A tyrosine on a helix of bacterial orotate phosphoribosyltransferase, an enzyme of pyrimidine synthesis, marked the site, offering a ring to lean on and a hydroxyl for hydrogen bonding. The binder was a 72-residue miniprotein. All structures and binding effects here were computed, and only experiments could confirm them.

Target sequence: MYGHFVLSSGMHSDAYFQCAKVLQYPKYLSLFADILSSHFADLSIDKVISPAIGGIVLGTEVGRQLNKRTIFSERVDGEMQLRRGFEIKPGEKILIIEDVLSTGGSIKEVSELIYQHKGNIVGIGIIVDRSIVPVHLHDNFFAITKQTAKIFDKNNIPDHIKDIPAIKPGSNIIASNTV

Starting binder: MRWVIVEFSEKTLLKLADAMIEYNKAGGKGTKTSEKLARAVIKAVREDYPEIPAEDLLVVIKNGGVTVYRRQ

The predicted pose of the binder on its target:
Amino acid sequence: MYGHFVLSSGMHSDAYFQCAKVLQYPKYLSLFADILSSHFADLSIDKVISPAIGGIVLGTEVGRQLNKRTIFSERVDGEMQLRRGFEIKPGEKILIIEDVLSTGGSIKEVSELIYQHKGNIVGIGIIVDRSIVPVHLHDNFFAITKQTAKIFDKNNIPDHIKDIPAIKPGSNIIASNTV
Amino acid sequence: MRWVIVEFSEKTLLKLADAMIEYNKAGGKGTKTSEKLARAVIKAVREDYPEIPAEDLLVVIKNGGVTVYRRQ
Repeated sequence: MYGHFVLSSGMHSDAYFQCAKVLQYPKYLSLFADILSSHFADLSIDKVISPAIGGIVLGTEVGRQLNKRTIFSERVDGEMQLRRGFEIKPGEKILIIEDVLSTGGSIKEVSELIYQHKGNIVGIGIIVDRSIVPVHLHDNFFAITKQTAKIFDKNNIPDHIKDIPAIKPGSNIIASNTV
Repeated sequence: MRWVIVEFSEKTLLKLADAMIEYNKAGGKGTKTSEKLARAVIKAVREDYPEIPAEDLLVVIKNGGVTVYRRQ
């Protein structure tokens, strides 16, 4: 019985949720990159990195909006690498940009690559968080939207929403407003 | 009673993006603007999942991000 539920849950992600179909539209690419750039705007950032291939388009637009050099990593024989003469210099402040988070494996590999070059990760930004198992990737982690199956009841509200006031008493809308 | 995150189709993500563009044009804050975004998001989700009543959807808007939960 459990195997069938797990397979069914995994099956609706069977086609890889492909942000590329959304990001082909310049207005949506620009929107998502603007949200990510604005979220990290107060950080000192030297460079943007994305894992290839899925993250390149988004990472490039984020880098354009931040006016920062943008590179990508790619897997060669199962190993995440910098190629094409891309460099990370010691002490560089790196923003990681990815379109979709599933297991977090690619981001963990990019993180290790950055540490091996003595770079500093200042943040991780993604459009869609599809992770099933919670994973801590960085203190400055932001996802525009989440599609993880997460179960809670009113008496066990997740920390990330429990402090956000409802717009109306009994409303199904929870919003965080800035003054 | 349980709330689970709604998984979006790519089509639903497009509609969410359109709603967020309008939200940002309106200033990206404030109760009326957030309510308008949330209503647009609920409408988009229900086009993919017409079986889910609107009262069984919960929209969380935080820091420019949007997450949708459903009552299970």

The binder's first helix covered that tyrosine, Tyr28, and the target's nearby Phe17, Val22, Leu31 and Phe32. Its strands ran along the target's C-terminal stretch, from Ile144 onward.

L13F/N24R, both in the first helix, had a strongly positive predicted effect. Phe13 met the same target residues as the leucine, Phe17, Val22 and Phe32, and probably filled that hydrophobic pocket better. Asn24 had hardly reached the target, whereas Arg24 formed a salt bridge with Asp34, lay against Ile35 and hydrogen-bonded to Ser38. The two contributions could not be separated, and the mutant became the current lead.

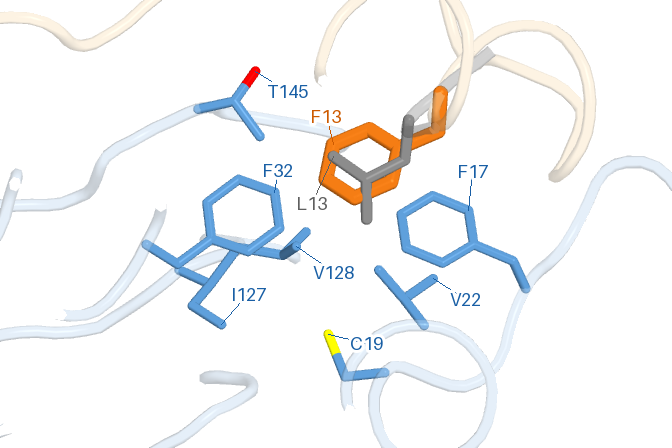
L13F, with the old side chain gray, the new one orange, and target residues including Phe17, Val22 and Phe32 blue. These views use one predicted model apiece and draw its polar contacts as dashes; the description keeps to bonds found in a majority of the models.

For S9K/E10L/A17I/Y69W, the predicted effect was strongly negative. No reliable pose emerged, so the new contacts were unknown. Leucine could not preserve Glu10's salt bridge to target Lys21, and larger side chains may have crowded the target's Tyr28 and Phe152.

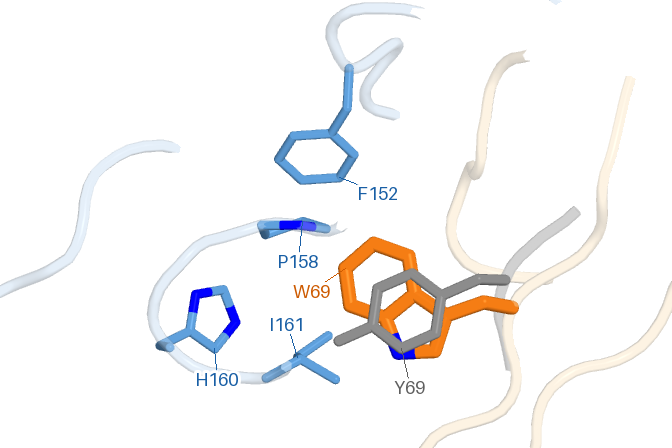
Y69W beside target Phe152, His160 and Ile161.

V4I/I21R gave a negative predicted effect. Ile4, in the first strand, kept valine's contact with target Ile151. Arg21 still lay against the target's Lys27, Tyr28 and Leu31, but brought a positive charge close to that lysine, a plausible source of repulsion.

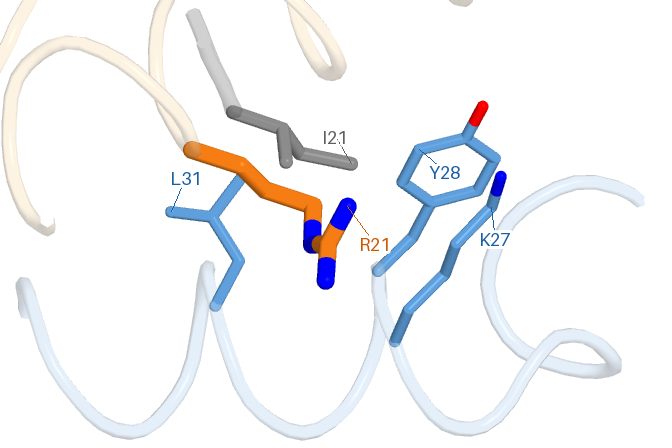
I21R beside target Lys27, Tyr28 and Leu31.

The predicted effect of V4I/F8V was neutral, and the current lead stayed. In the binder's loop, Val8 gave up phenylalanine's packing against target Gln147 but retained the backbone hydrogen bond to it. That V4I was tolerated here pointed to I21R as the previous mutant's likelier problem.

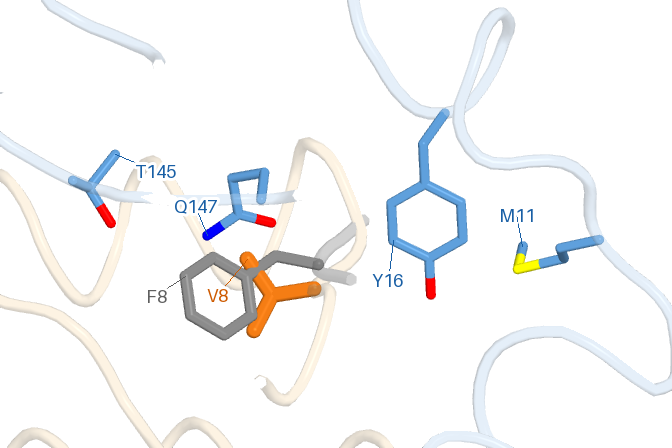
F8V near target Tyr16, Thr145 and Gln147.

Y49A/I61T was strongly negative in the prediction. Binder position 49 had no stable target contact before or after. In the second strand, Ile61 had made backbone hydrogen bonds with target Ile174 and Ser176, while Thr61 merely rested against Ile174 in a shifted pose. Trimming two large side chains may also have loosened the binder's fold.

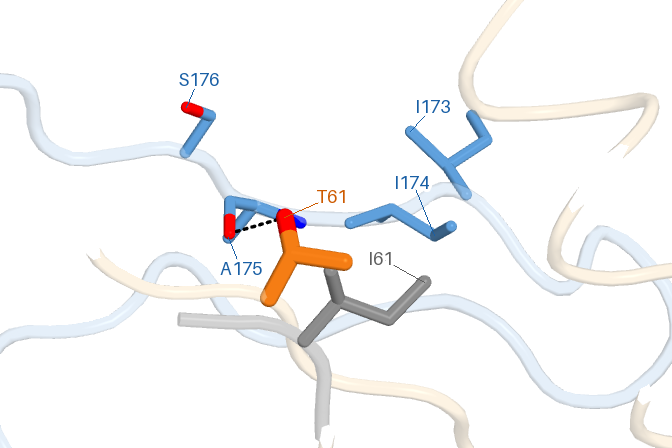
I61T alongside target Ile174, Ala175 and Ser176.

With E35D/G64E, the predicted effect was negative. Glu35, in the second helix, had paired with target Lys168; aspartate, one carbon shorter, apparently could not reach it and touched only Ile173. Binder position 64 just grazed target Ile35 either way, though losing glycine may have strained the loop.

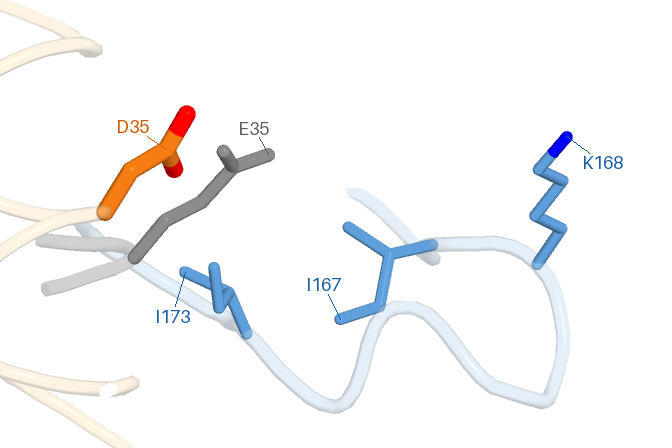
E35D near target Lys168 and Ile173.

R2M/D18Y/S34N/Q72R produced a large negative predicted effect. Asp18 had held target Lys27 by a salt bridge and Tyr28 by a hydrogen bond; Tyr18 instead lay on Leu31. The pose moved, and binder Glu10 lost its bridge to target Lys21. The other substitutions changed little direct contact, making the lost charge pairs a reasonable suspect.

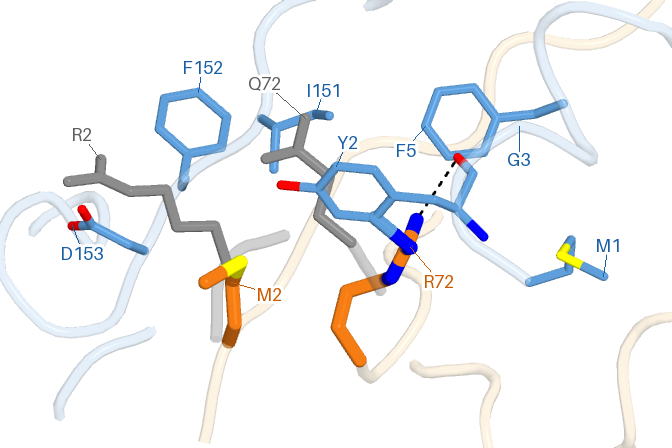
R2M and Q72R with target Phe5, Ile151 and Phe152.

M1H/V4E/R24Y/G30Y also had a strongly negative predicted effect. Tyr24 stayed against target Ile35 but lacked arginine's bonds to Asp34 and Ser38, and Glu4 only brushed target Ile151, where valine had packed. Both losses could have mattered, while binder positions 1 and 30 made little contact.

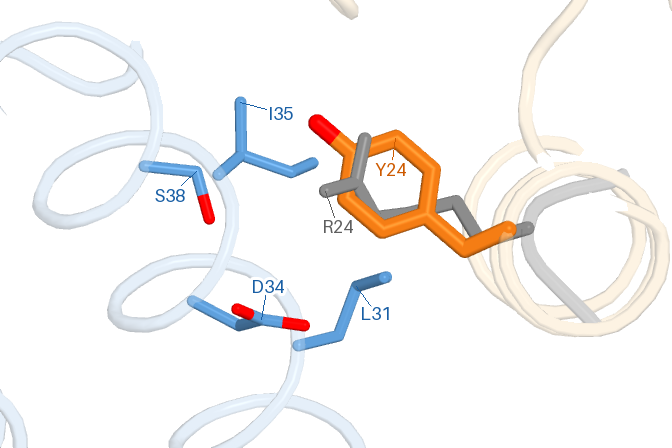
R24Y facing target Asp34, Ile35 and Ser38.

The prediction for E7Y/V59T/G64W/T67W was strongly negative. In the current lead, Glu7 hydrogen-bonded to target Ser9, Val59 to the backbone of Asn172 and Ile174, and Thr67 to that of Lys146. The mutant could not be placed reliably, so its contacts offered no explanation.

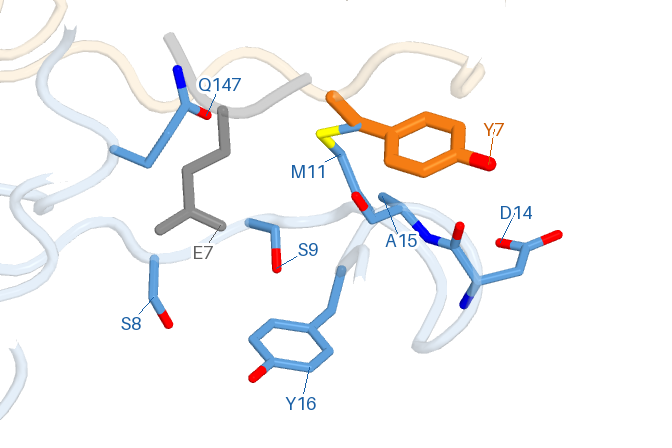
E7Y, laid onto the earlier design's pose, near target Ser9, Tyr16 and Gln147.

E7L/F13L/Y49F/A54L carried a large negative predicted effect, again without a trustworthy pose. It withdrew the ring from the target's Phe17, Val22 and Phe32 pocket and removed Glu7's polar group, but no single substitution could be blamed.

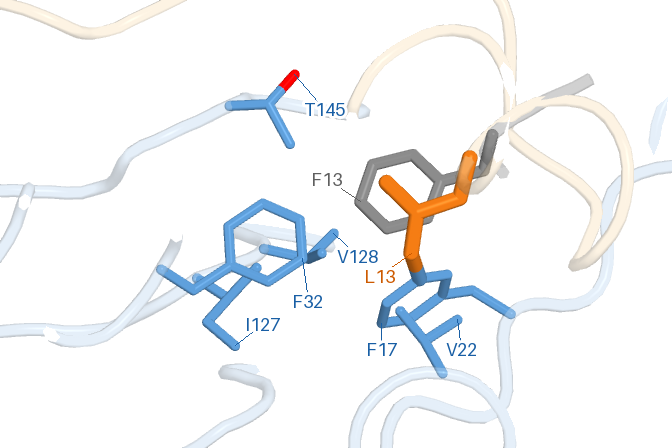
F13L among target Phe17, Val22 and Phe32.

For R2H/Y69H, the predicted effect was negative. Arg2 had rested on target Ile151 and Tyr69 on Phe152, and neither histidine held a contact. The binder shifted and its Trp3 and Val4 also let go, suggesting that these contacts supported one another.

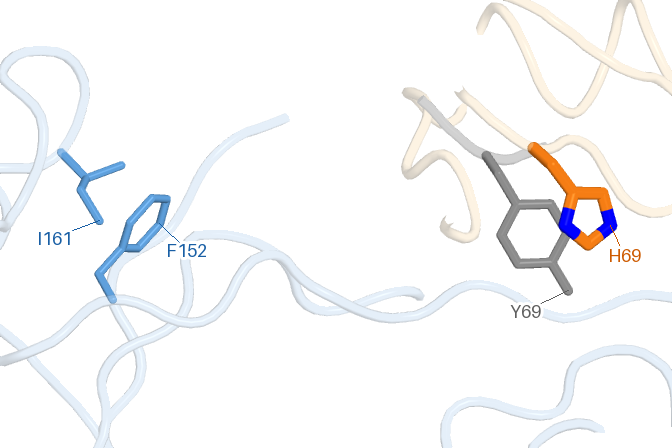
Y69H near target Phe152 and Ile161.

I5Y/G28L came out strongly negative in the prediction. In the first strand, Tyr5 kept target Lys146 and Thr148 but exchanged Gln147 for Lys150, and binder Phe8 lost its backbone bond to Gln147. Binder position 28 had no lasting target contact, so any cost there probably came from replacing a flexible loop glycine.

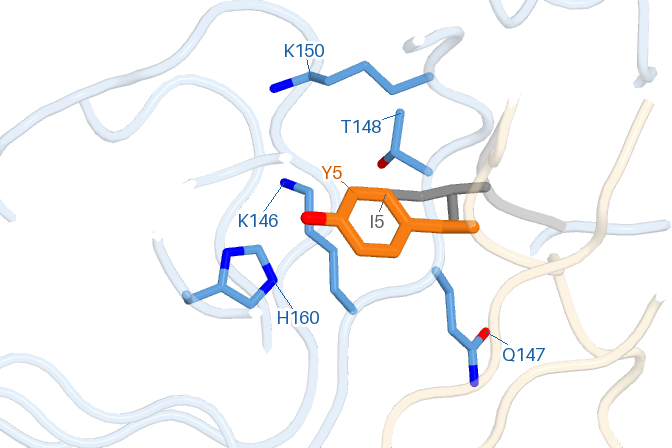
I5Y against target Lys146, Gln147, Thr148 and Lys150.

M1H/R2Y left the prediction essentially unchanged and was not kept. His1 only skimmed the target, while Tyr2 added Phe152 and Asp153 to arginine's contact with Ile151. Extra contact at the binder's tip seemed to be worth little.

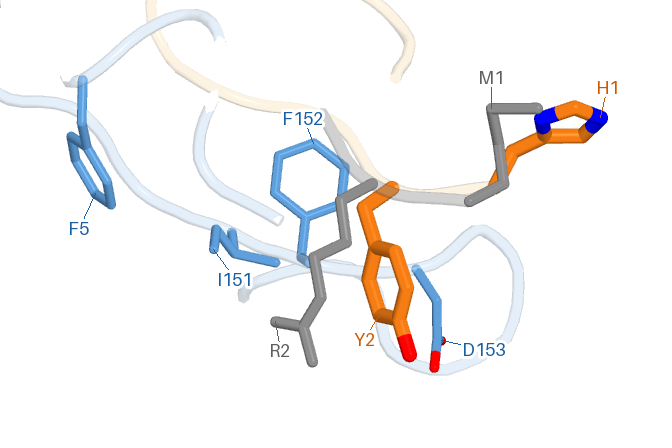
R2Y and M1H near target Ile151, Phe152 and Asp153.

R2S/T67I likewise had a neutral predicted effect and was set aside. Ser2 touched target Asp153 instead of Ile151. In the third strand, Ile67 traded a hydrogen bond to the backbone of target Lys146 for packing against Thr145 and Lys146, perhaps an even exchange.

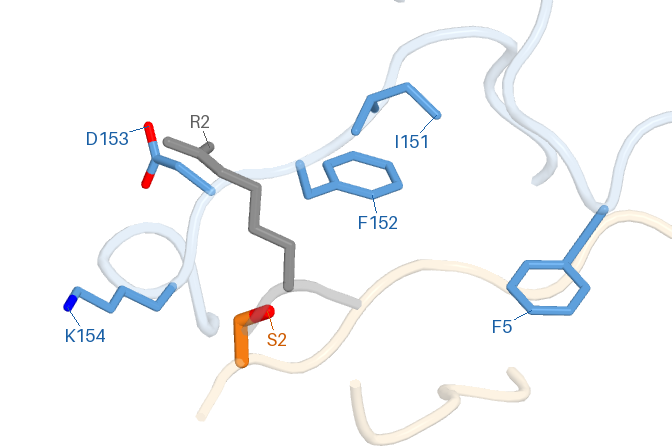
R2S near target Ile151 and Asp153.

The predicted effect of L14Y/N63D was positive. Tyr14 kept leucine's contacts with target Val22 and Tyr28 and also reached Tyr25. Asp63, in a loop, stayed against target Phe142 and gained a hydrogen bond to His39, for which a carboxylate is a good acceptor. Either could have helped, and both entered the current lead.

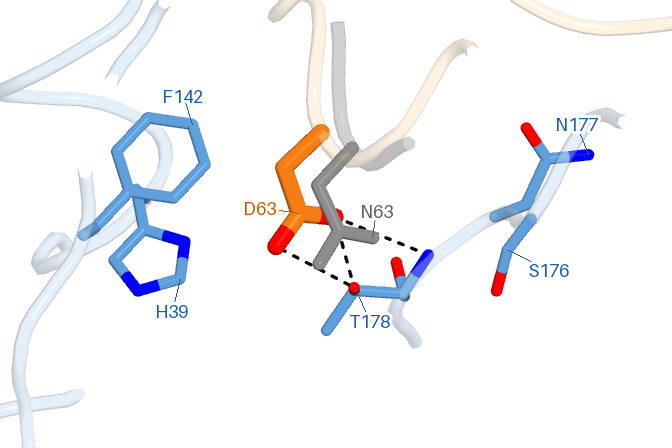
N63D beside target His39, Phe142 and Thr178.

I61H/R70L had a negative predicted effect. Like threonine earlier, His61 lost the backbone bonds to target Ile174 and Ser176, suggesting that hydrophobic isoleucine helped position the strand. Binder Asp63 also lost target His39 and Phe142, and Leu70's new contact with target Val6 apparently did not compensate.

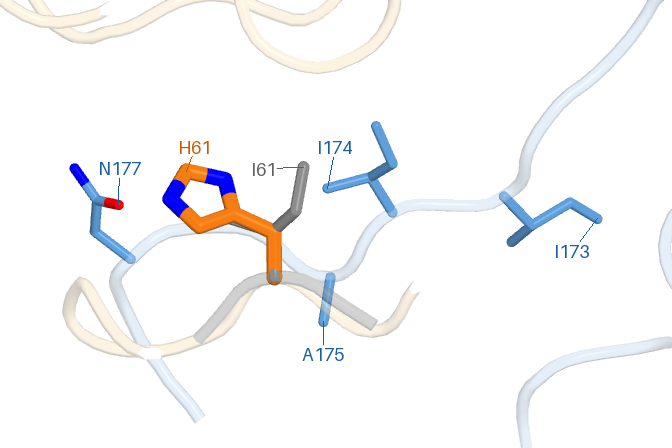
I61H alongside target Ile173, Ile174 and Ala175.

E7N/F8Y/S34K/T67W yielded a positive predicted effect and became the current lead. Tyr8 stayed on target Gln147 and added a hydrogen bond to Thr145. Trp67 covered target Thr145 and Lys146, bonding to the backbone of Ala143 rather than Lys146. Asn7 gave up a salt bridge to target Arg130 and bonded to the backbone of Thr148 instead of Ala149, while Lys34 made no lasting contact. The pose shifted, shedding contacts with target Asn172 and Ile173, so a better fit around Thr145 may have outweighed the losses. T67W had also appeared in a strongly negative mutant, so it could not be credited alone.

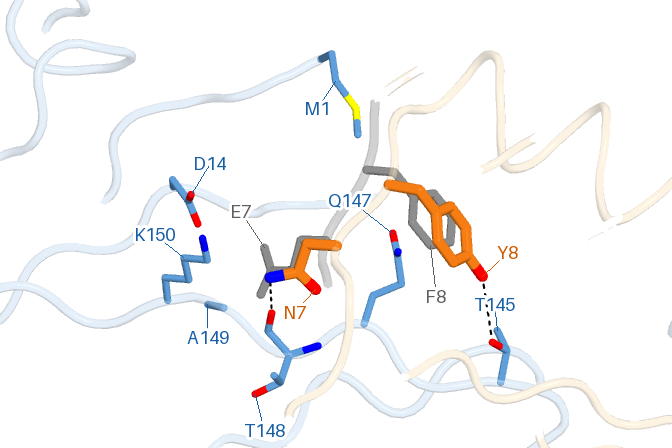
E7N and F8Y near target Thr145, Gln147 and Thr148.

The best design overall combined E7N/F8Y/L13F/L14Y/N24R/S34K/N63D/T67W, with a confidently modelled interface and a strongly positive predicted effect relative to the start.

Final binder: MRWVIVNYSEKTFYKLADAMIEYRKAGGKGTKTKEKLARAVIKAVREDYPEIPAEDLLVVIKDGGVWVYRRQ

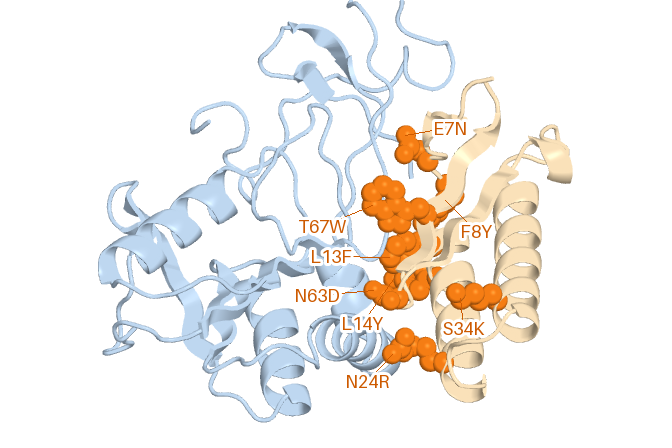
The final complex, with the target pale blue, the binder pale orange, and side chains that differ from the start as orange spheres.

The predictions favored a binder helix with aromatic residues at 13, in the target's Phe17, Val22 and Phe32 pocket, and at 14, against Tyr25 and Tyr28, plus hydrophobic residues at 17, 20 and 21 over Tyr28 and Leu31. Complementary charges framed this patch: binder Glu10, Asp18 and Arg24 faced target Lys21, Lys27 and Asp34. Binder Ile5, Tyr8, Trp67 and the Val66 backbone held the target from Ala143 to Thr148, and Asp63 supplied an acceptor for target His39.

Mutants fared worse when they put a positive charge at binder position 21, broke the helix's salt bridges, made position 61 polar or replaced loop glycines. Because substitutions always came in groups, each of these preferences remained an inference.